The starting design was a 66-residue minibinder that laid two helices across a largely helical face of its target, a bacterial HTH gntR-type domain-containing protein.

Target: MHSIPSSVAQALQQRILSGEYPSGSRLPPQRELAESLGVSRASLREALTVLETLGLVDILPSRGVVVRGQKFGAEGASAERMHRPFATPALGTLSPRQLIELRLVLEPGWTALAAARMHAAGLRHLQWLQQQLAHALERNDLLSAAEADLHFHLLLAQLSGNPGLMAMAGQLEHAIGHSLRLPFARNGADDHPAHEHDAIVQAIAAGDVAASAEAMRAHLLSAARRSGIDLTAPPATPEPMQHEPASFRLASIS

Starting binder: MSEKIEEKIEEFEKSSIMFLEYFLKMFKTTIKSSENSEEFKKQLFQDFQKAMESDVKIFVKDLKSL

Predicted structure:
């Protein structure tokens, strides 16, 4: 069974996906749009609500209806409540171990793509970030070191050339920045993150895609060791979901 | 041809804006740190300027080769 609003929503979705209404553009006034679709304005309004729920448009009281985009990536994630369990803000509740596991799945792969698609400007930008990390660590400037470290990883996602990976990196930005760089000073690890970043840059500069991915993987494993995370041990039993980010948070910063 | 030129311009614009954003965030963080010397701030800017100048020179050369 499909209602008139469901049929109208499908027709509008097809127009959006075909590019008739580009991402970021406004839909025609509702009167004109209803006329072109052969439906009542009431049916159109209901269909637009469906499309907003699906993350395809934003209904703005002062600006009309704006096409959000044809993907549910970073743009869709910035809207509040289109989440399914697989695309949810669960990132804010990941344990440090779960976060490093996610990064181990994603970052060696997007580093390989970046290496395969590397160009001179991208390499210079990575080198600049690695230099700033090294300079900040030499000066014991942990805030600047954390900033350089974060952007090095984000730039690799950007240089991968895959908008989906760029969007995922954007969602991870805060989490990546906080959970793994704090141990620079705590654990007294012998490995220096600047050397690990340099190894990644050198593999990329040599055009060695497989070595680039392996260098990133090795870096993430070293970061886990510096954080006291033993990836060879079985993961702890997951805690029940209770919206407990605050209770999950470590008192380690005090 | 026209498509290829437009792709290179768009790619350069996105890359340059992103790199500028990274520089600005580093510079703002450096200003907040009271332990940073004037030398570090100058080095940060000089390294950035050199990289951007190289980017522009290569971009122009690439466009001229089309």

The binder's F19, F23, M26, L44 and F48 gathered around the target's W128. Toward one end of the site, binder F40 lay against target H135 and R139; toward the other, binder D55 formed a salt bridge with target R124. Below, residues numbered above 100 are always the target's, and the rest are the binder's. Every structure here was computed, and every change in binding was predicted rather than measured.

## Variant 1: M18L and Y22H

Together, M18L and Y22H in the first helix were predicted to stabilize the complex, and this variant became the current lead. L18 kept methionine's contact with Q158 and added H125. H22 stayed against H151 but traded tyrosine's hydrogen bond to the L155 backbone for one to H125, which lost its bond to D55. Both new side chains thus engaged H125, a plausible source of the gain, though neither edit was tested alone.

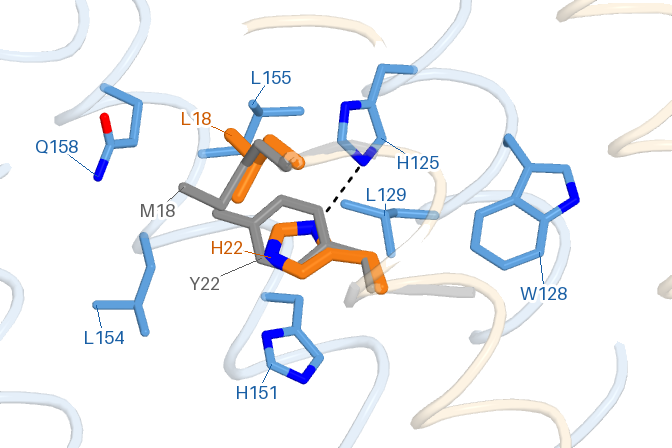
M18L and Y22H, with old side chains in gray and new ones in orange, beside target residues in blue, including H125, H151, L155 and Q158. Throughout, dashed lines are the polar contacts of just the one model drawn; a bond that most other predictions lack is treated as absent in the text.

## Variant 2: F19M and D47T

Combining F19M with D47T, one edit in each helix, was inferior by the score. M19 still met H125 and W128, and T47 hydrogen-bonded to W128 and Q132, which aspartate had only grazed. These contacts do not explain the decline, although a flexible methionine may fit the target's rings less well than a flat phenylalanine.

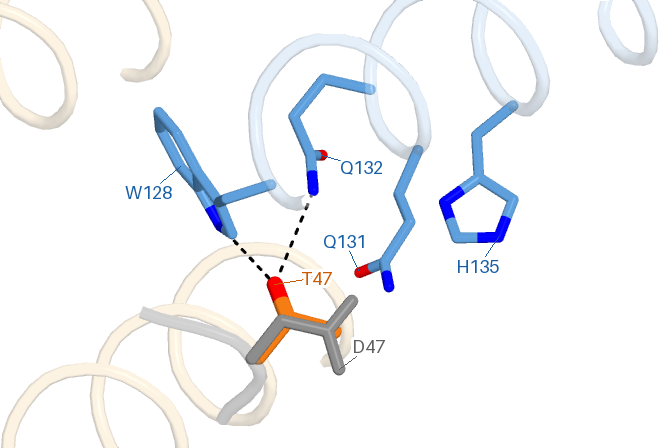
D47T beside target W128, Q131, Q132 and H135.

## Variant 3: T30S and S54W

T30S with S54W was predicted to destabilize the complex greatly. T30 had only brushed S144, while S54 had rested against R124. The variant could not be placed reliably, so crowding of R124 by the bulky tryptophan is only a guess.

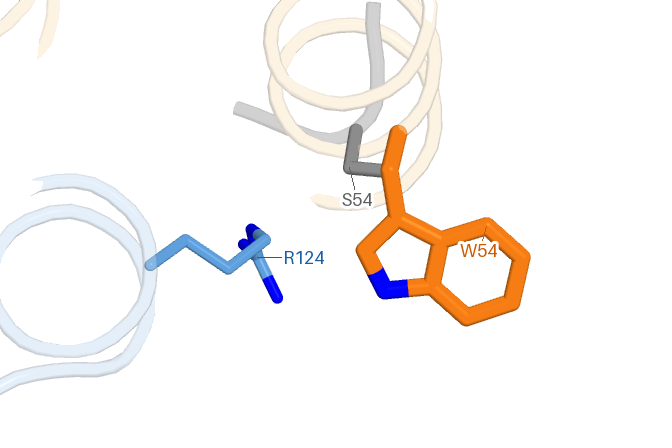
S54W beside target R124.

## Variant 4: F40H and L44Y

The second-helix edits F40H and L44Y were inferior to the current lead by the score. H40 preserved the contact with R139, but Y44 retained only Q132, whereas leucine had also reached W128. Nearby, Q43 stopped packing against H135. The more polar rings may have made a poorer hydrophobic surface here.

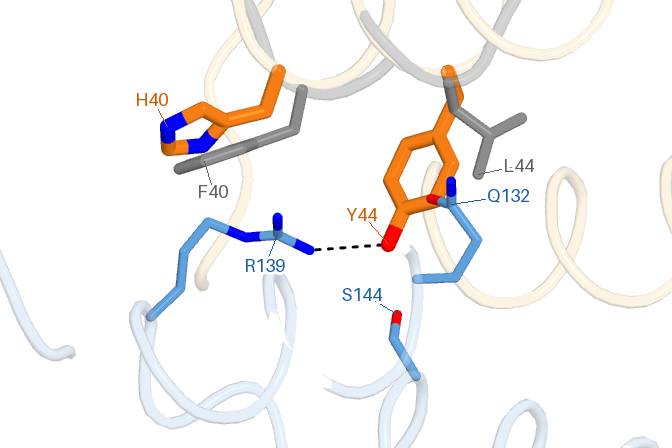
F40H and L44Y with target Q132, R139 and S144, the old binder overlaid on the new pose.

## Variant 5: L18Y and T29L

A large destabilization was predicted for L18Y with T29L. In the current lead, L18 lay against H125 and Q158, and T29 against L143 and S144. Both replacements added bulk at existing contacts and may not have fitted, but there was no trustworthy pose to show it.

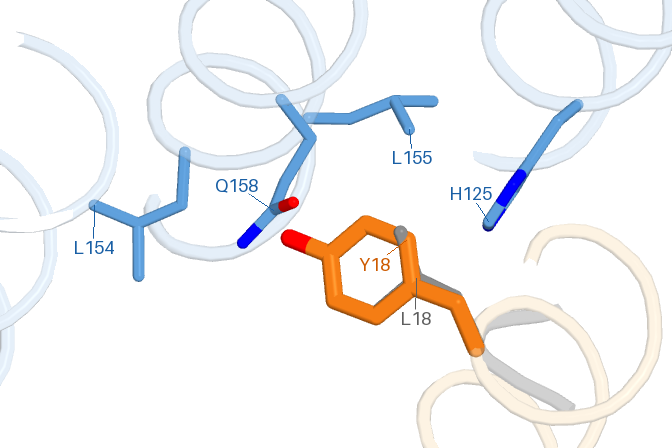
L18Y near target H125, L154, L155 and Q158, the variant overlaid on the earlier pose.

## Variant 6: F19L and F23H

The variant carrying F19L and F23H was far inferior by the score. Both phenylalanines had bordered W128, with F19 also touching H125, and without them the binder's placement was uncertain. Removing one ring and making the other polar probably disrupted the nonpolar surroundings of the tryptophan.

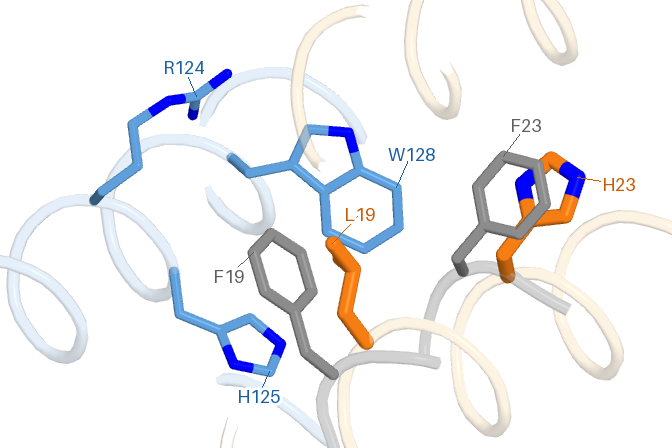
F19L and F23H beside target R124, H125 and W128.

## Variant 7: F40D and Q43M

F40D and Q43M were predicted to destabilize the complex severely. F40 had leaned on R139, and Q43 had hydrogen-bonded to H135. Aspartate might seem a natural partner for arginine, but no dependable arrangement emerged. Losing the phenylalanine's nonpolar surface, the glutamine's bond or both could account for that.

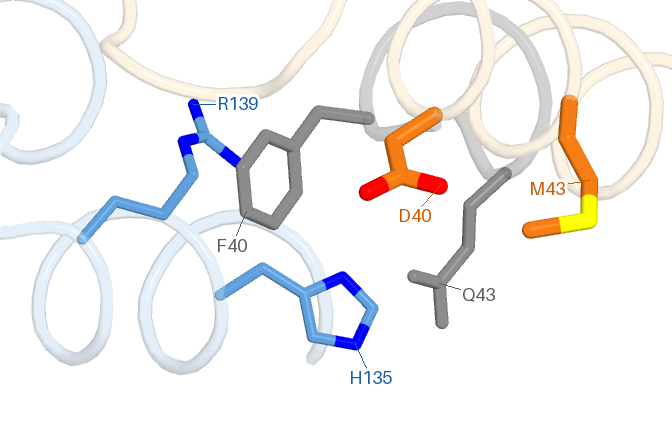
F40D and Q43M near target H135 and R139, the variant overlaid on the earlier pose.

## Variant 8: S54A and I58W

S54A with I58W left the score essentially unchanged, and neither edit was carried forward. A54 stayed against R124 and added a backbone hydrogen bond to it. W58 spread over H119, A120 and A121, a region isoleucine had scarcely reached, while A51 lost R124. Extra contact at this rim brought no net predicted benefit.

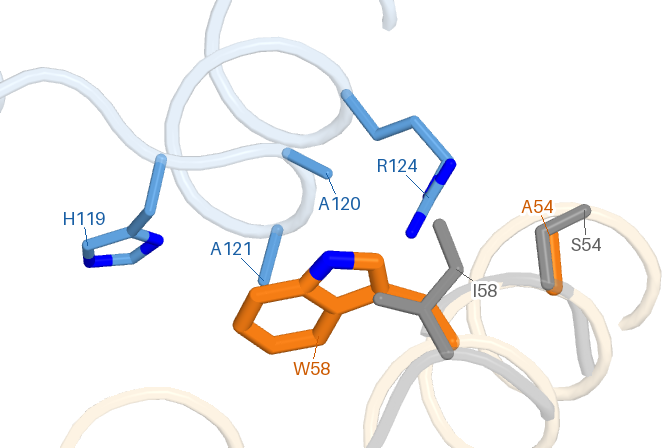
S54A and I58W with target H119, A120, A121 and R124, the old binder overlaid on the new pose.

## Variant 9: T30Q and F48V

By the score, T30Q with F48V was far inferior. Q30 found a hydrogen bond to Q132 that threonine had lacked, but V48 gave up phenylalanine's contact with W128, and L44 came away from both W128 and Q132. The new bond apparently could not repay the loss of central packing.

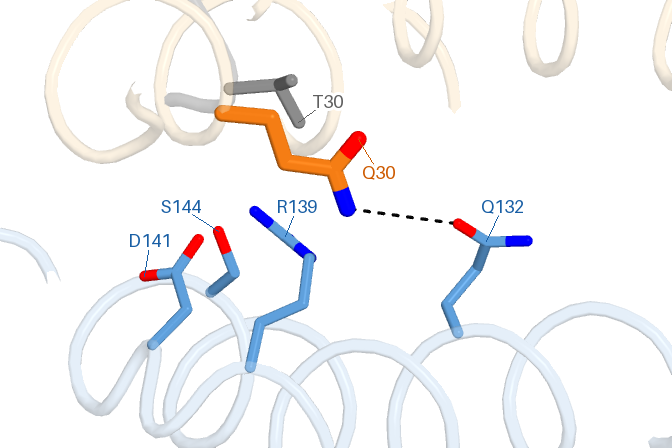
T30Q with target Q132, R139, D141 and S144, the old binder overlaid on the new pose.

## Variant 10: H22L and L44V

H22L and L44V were predicted to destabilize the complex. L22 lay against H151 and L155 but could not supply histidine's hydrogen bond to H125, which bonded to D55 again. V44, a carbon shorter than leucine, hardly reached W128 and Q132. Either loss could have been responsible.

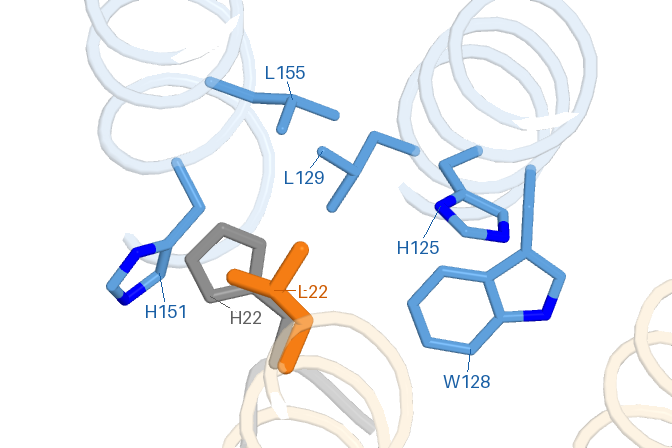
H22L among target H125, W128, L129, H151 and L155.

## Variant 11: K25R and A51V

Pairing K25R with A51V was inferior by the score. R25 reproduced lysine's contact with H151 and its salt bridge to E173. V51 extended beyond R124 to H125 and W128, but the binder shifted, separating F19 from W128 and breaking the bond from H22 to H125. The branched valine may have acted as a wedge.

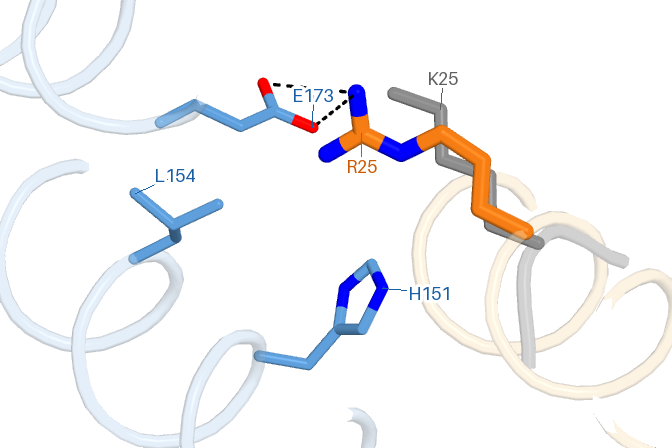
K25R with target H151, L154 and E173, the old binder overlaid on the new pose.

## Variant 12: L18Y and F40T

L18Y, this time with F40T, was predicted to destabilize the complex greatly. The pose was too uncertain to show what replaced the contacts of L18 with H125 and Q158, or of F40 with R139. Tyrosine may have been too large or threonine too small; the pairing could not separate the two.

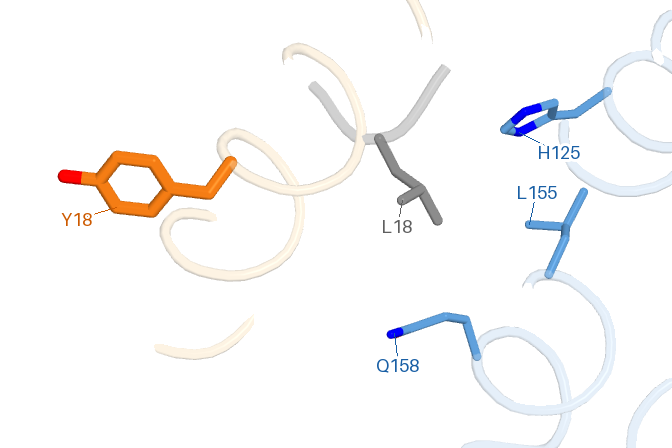
L18Y near target H125, L155 and Q158, the variant overlaid on the earlier pose.

## Variant 13: F48I and A51K

F48I with A51K came out far inferior by the score, and no convincing placement was found. The edits removed a ring that had met W128 and put a long, positive side chain where alanine had touched R124. Lost packing and charge repulsion were both plausible causes.

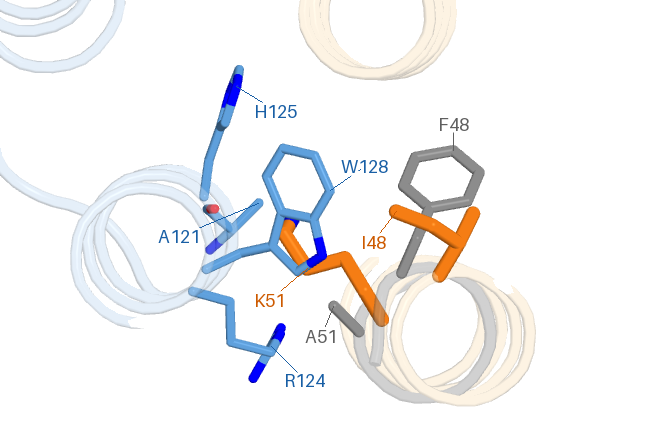
F48I and A51K near target A121, R124, H125 and W128, the variant overlaid on the earlier pose.

## Variant 14: T30I and D55M

T30I with D55M was predicted to stabilize the complex greatly, and both edits joined M18L and Y22H in the current lead. I30, like threonine, only skimmed S144. M55 kept A121 and replaced the salt bridge to R124 with packing. Elsewhere, E11 reached H119, F40 reached S144 and Q43 hydrogen-bonded to R139, while A51 drew back from R124.

Methionine may suit the nonpolar patch offered by an alanine and the carbon stem of an arginine. Both replacements also generally favor helices more than the residues they displaced, so the credit cannot be given to M55 alone.

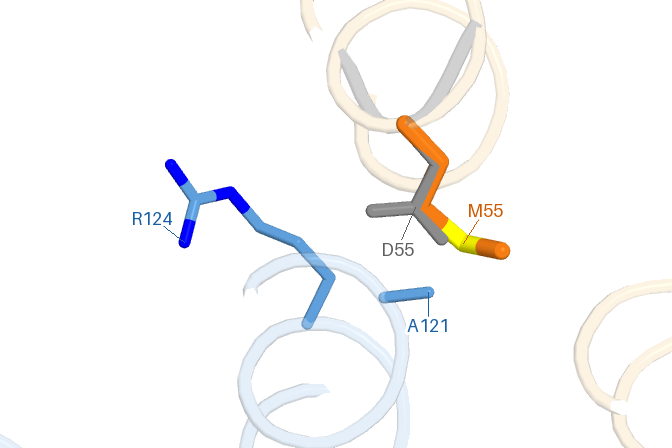
D55M with target A121 and R124, the old binder overlaid on the new pose.

## Variant 15: A51Y and F59L

Against the new lead, A51Y with F59L was far inferior by the score. Y51 pressed against R124 and H125, where alanine had made little contact, and D47 lost a hydrogen bond to H135. Residue 59 had no consistent target contact in either form. Bulk at 51 again seemed unwelcome, though F59L could have affected the binder's own fold.

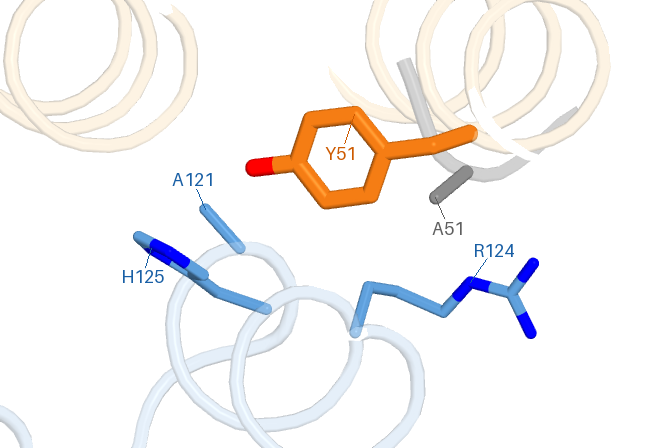
A51Y beside target A121, R124 and H125.

## Variant 16: F40L and Q43N

F40L with Q43N was about level by the score, so the current lead stood. L40 kept H135 and R139, exchanging A136 and S144 for D141. The shorter N43 retained H135 but lost the bond to R139, which E39 now touched. This end of the site appeared to tolerate conservative changes.

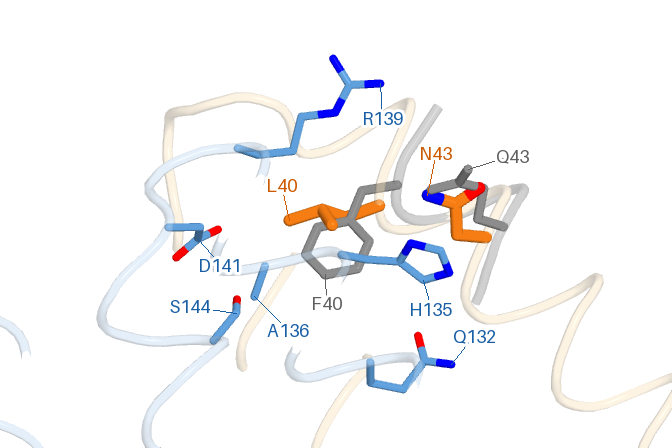
F40L and Q43N among target residues including H135, A136, R139 and D141.

## Variant 17: F19M and D47T

Applied to the current lead, F19M and D47T were predicted to destabilize the complex severely, and the binder's position could not be resolved. F19 had again been covering H125 and W128, but in this lead D47 was hydrogen-bonded to Q132 and H135. That added role may explain why the same pair cost more than in variant 2.

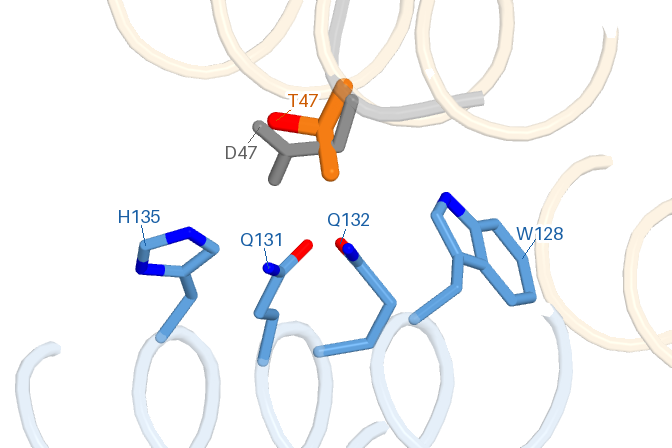
D47T near target W128, Q131, Q132 and H135, the variant overlaid on the earlier pose.

## The resulting design

The best design overall was variant 14, which carried M18L, Y22H, T30I and D55M and was far superior to the start by the score.

Final binder: MSEKIEEKIEEFEKSSILFLEHFLKMFKTIIKSSENSEEFKKQLFQDFQKAMESMVKIFVKDLKSL

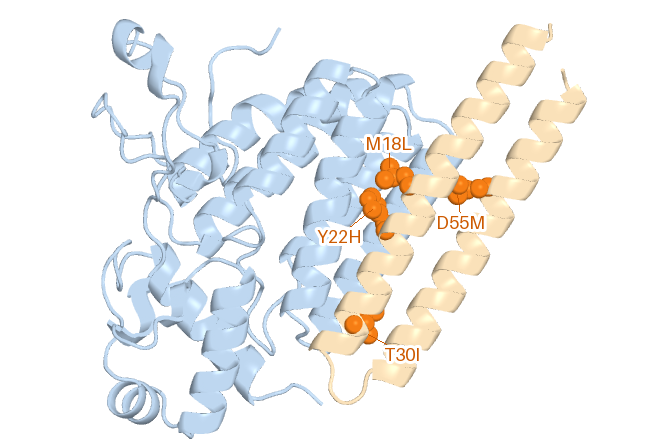
The whole final complex, with the target in pale blue, the binder in pale orange and side chains that differ from the start as orange spheres.

The final interface was modelled with confidence, but all edits came in pairs, so preferences at single positions remain inferences. The predictions favored a hydrophobic enclosure for target W128, built from binder F19, F23, M26, L44 and F48, with the aromatic rings retained. Beside it they favored leucine at 18 and a hydrogen-bonding histidine at 22, between target H125 and H151.

Farther out, they favored isoleucine at 30 together with methionine at 55, the latter against target A121 and R124. Position 40 was best served by a sizeable nonpolar side chain, phenylalanine or leucine, with polar residues at 43 and 47 facing the patch around target Q132, H135 and R139. The changes to avoid, by these predictions, were anything larger than alanine at 51, tyrosine at 18, a polar residue at 40, and any thinning of the packing around W128, even in exchange for a new hydrogen bond.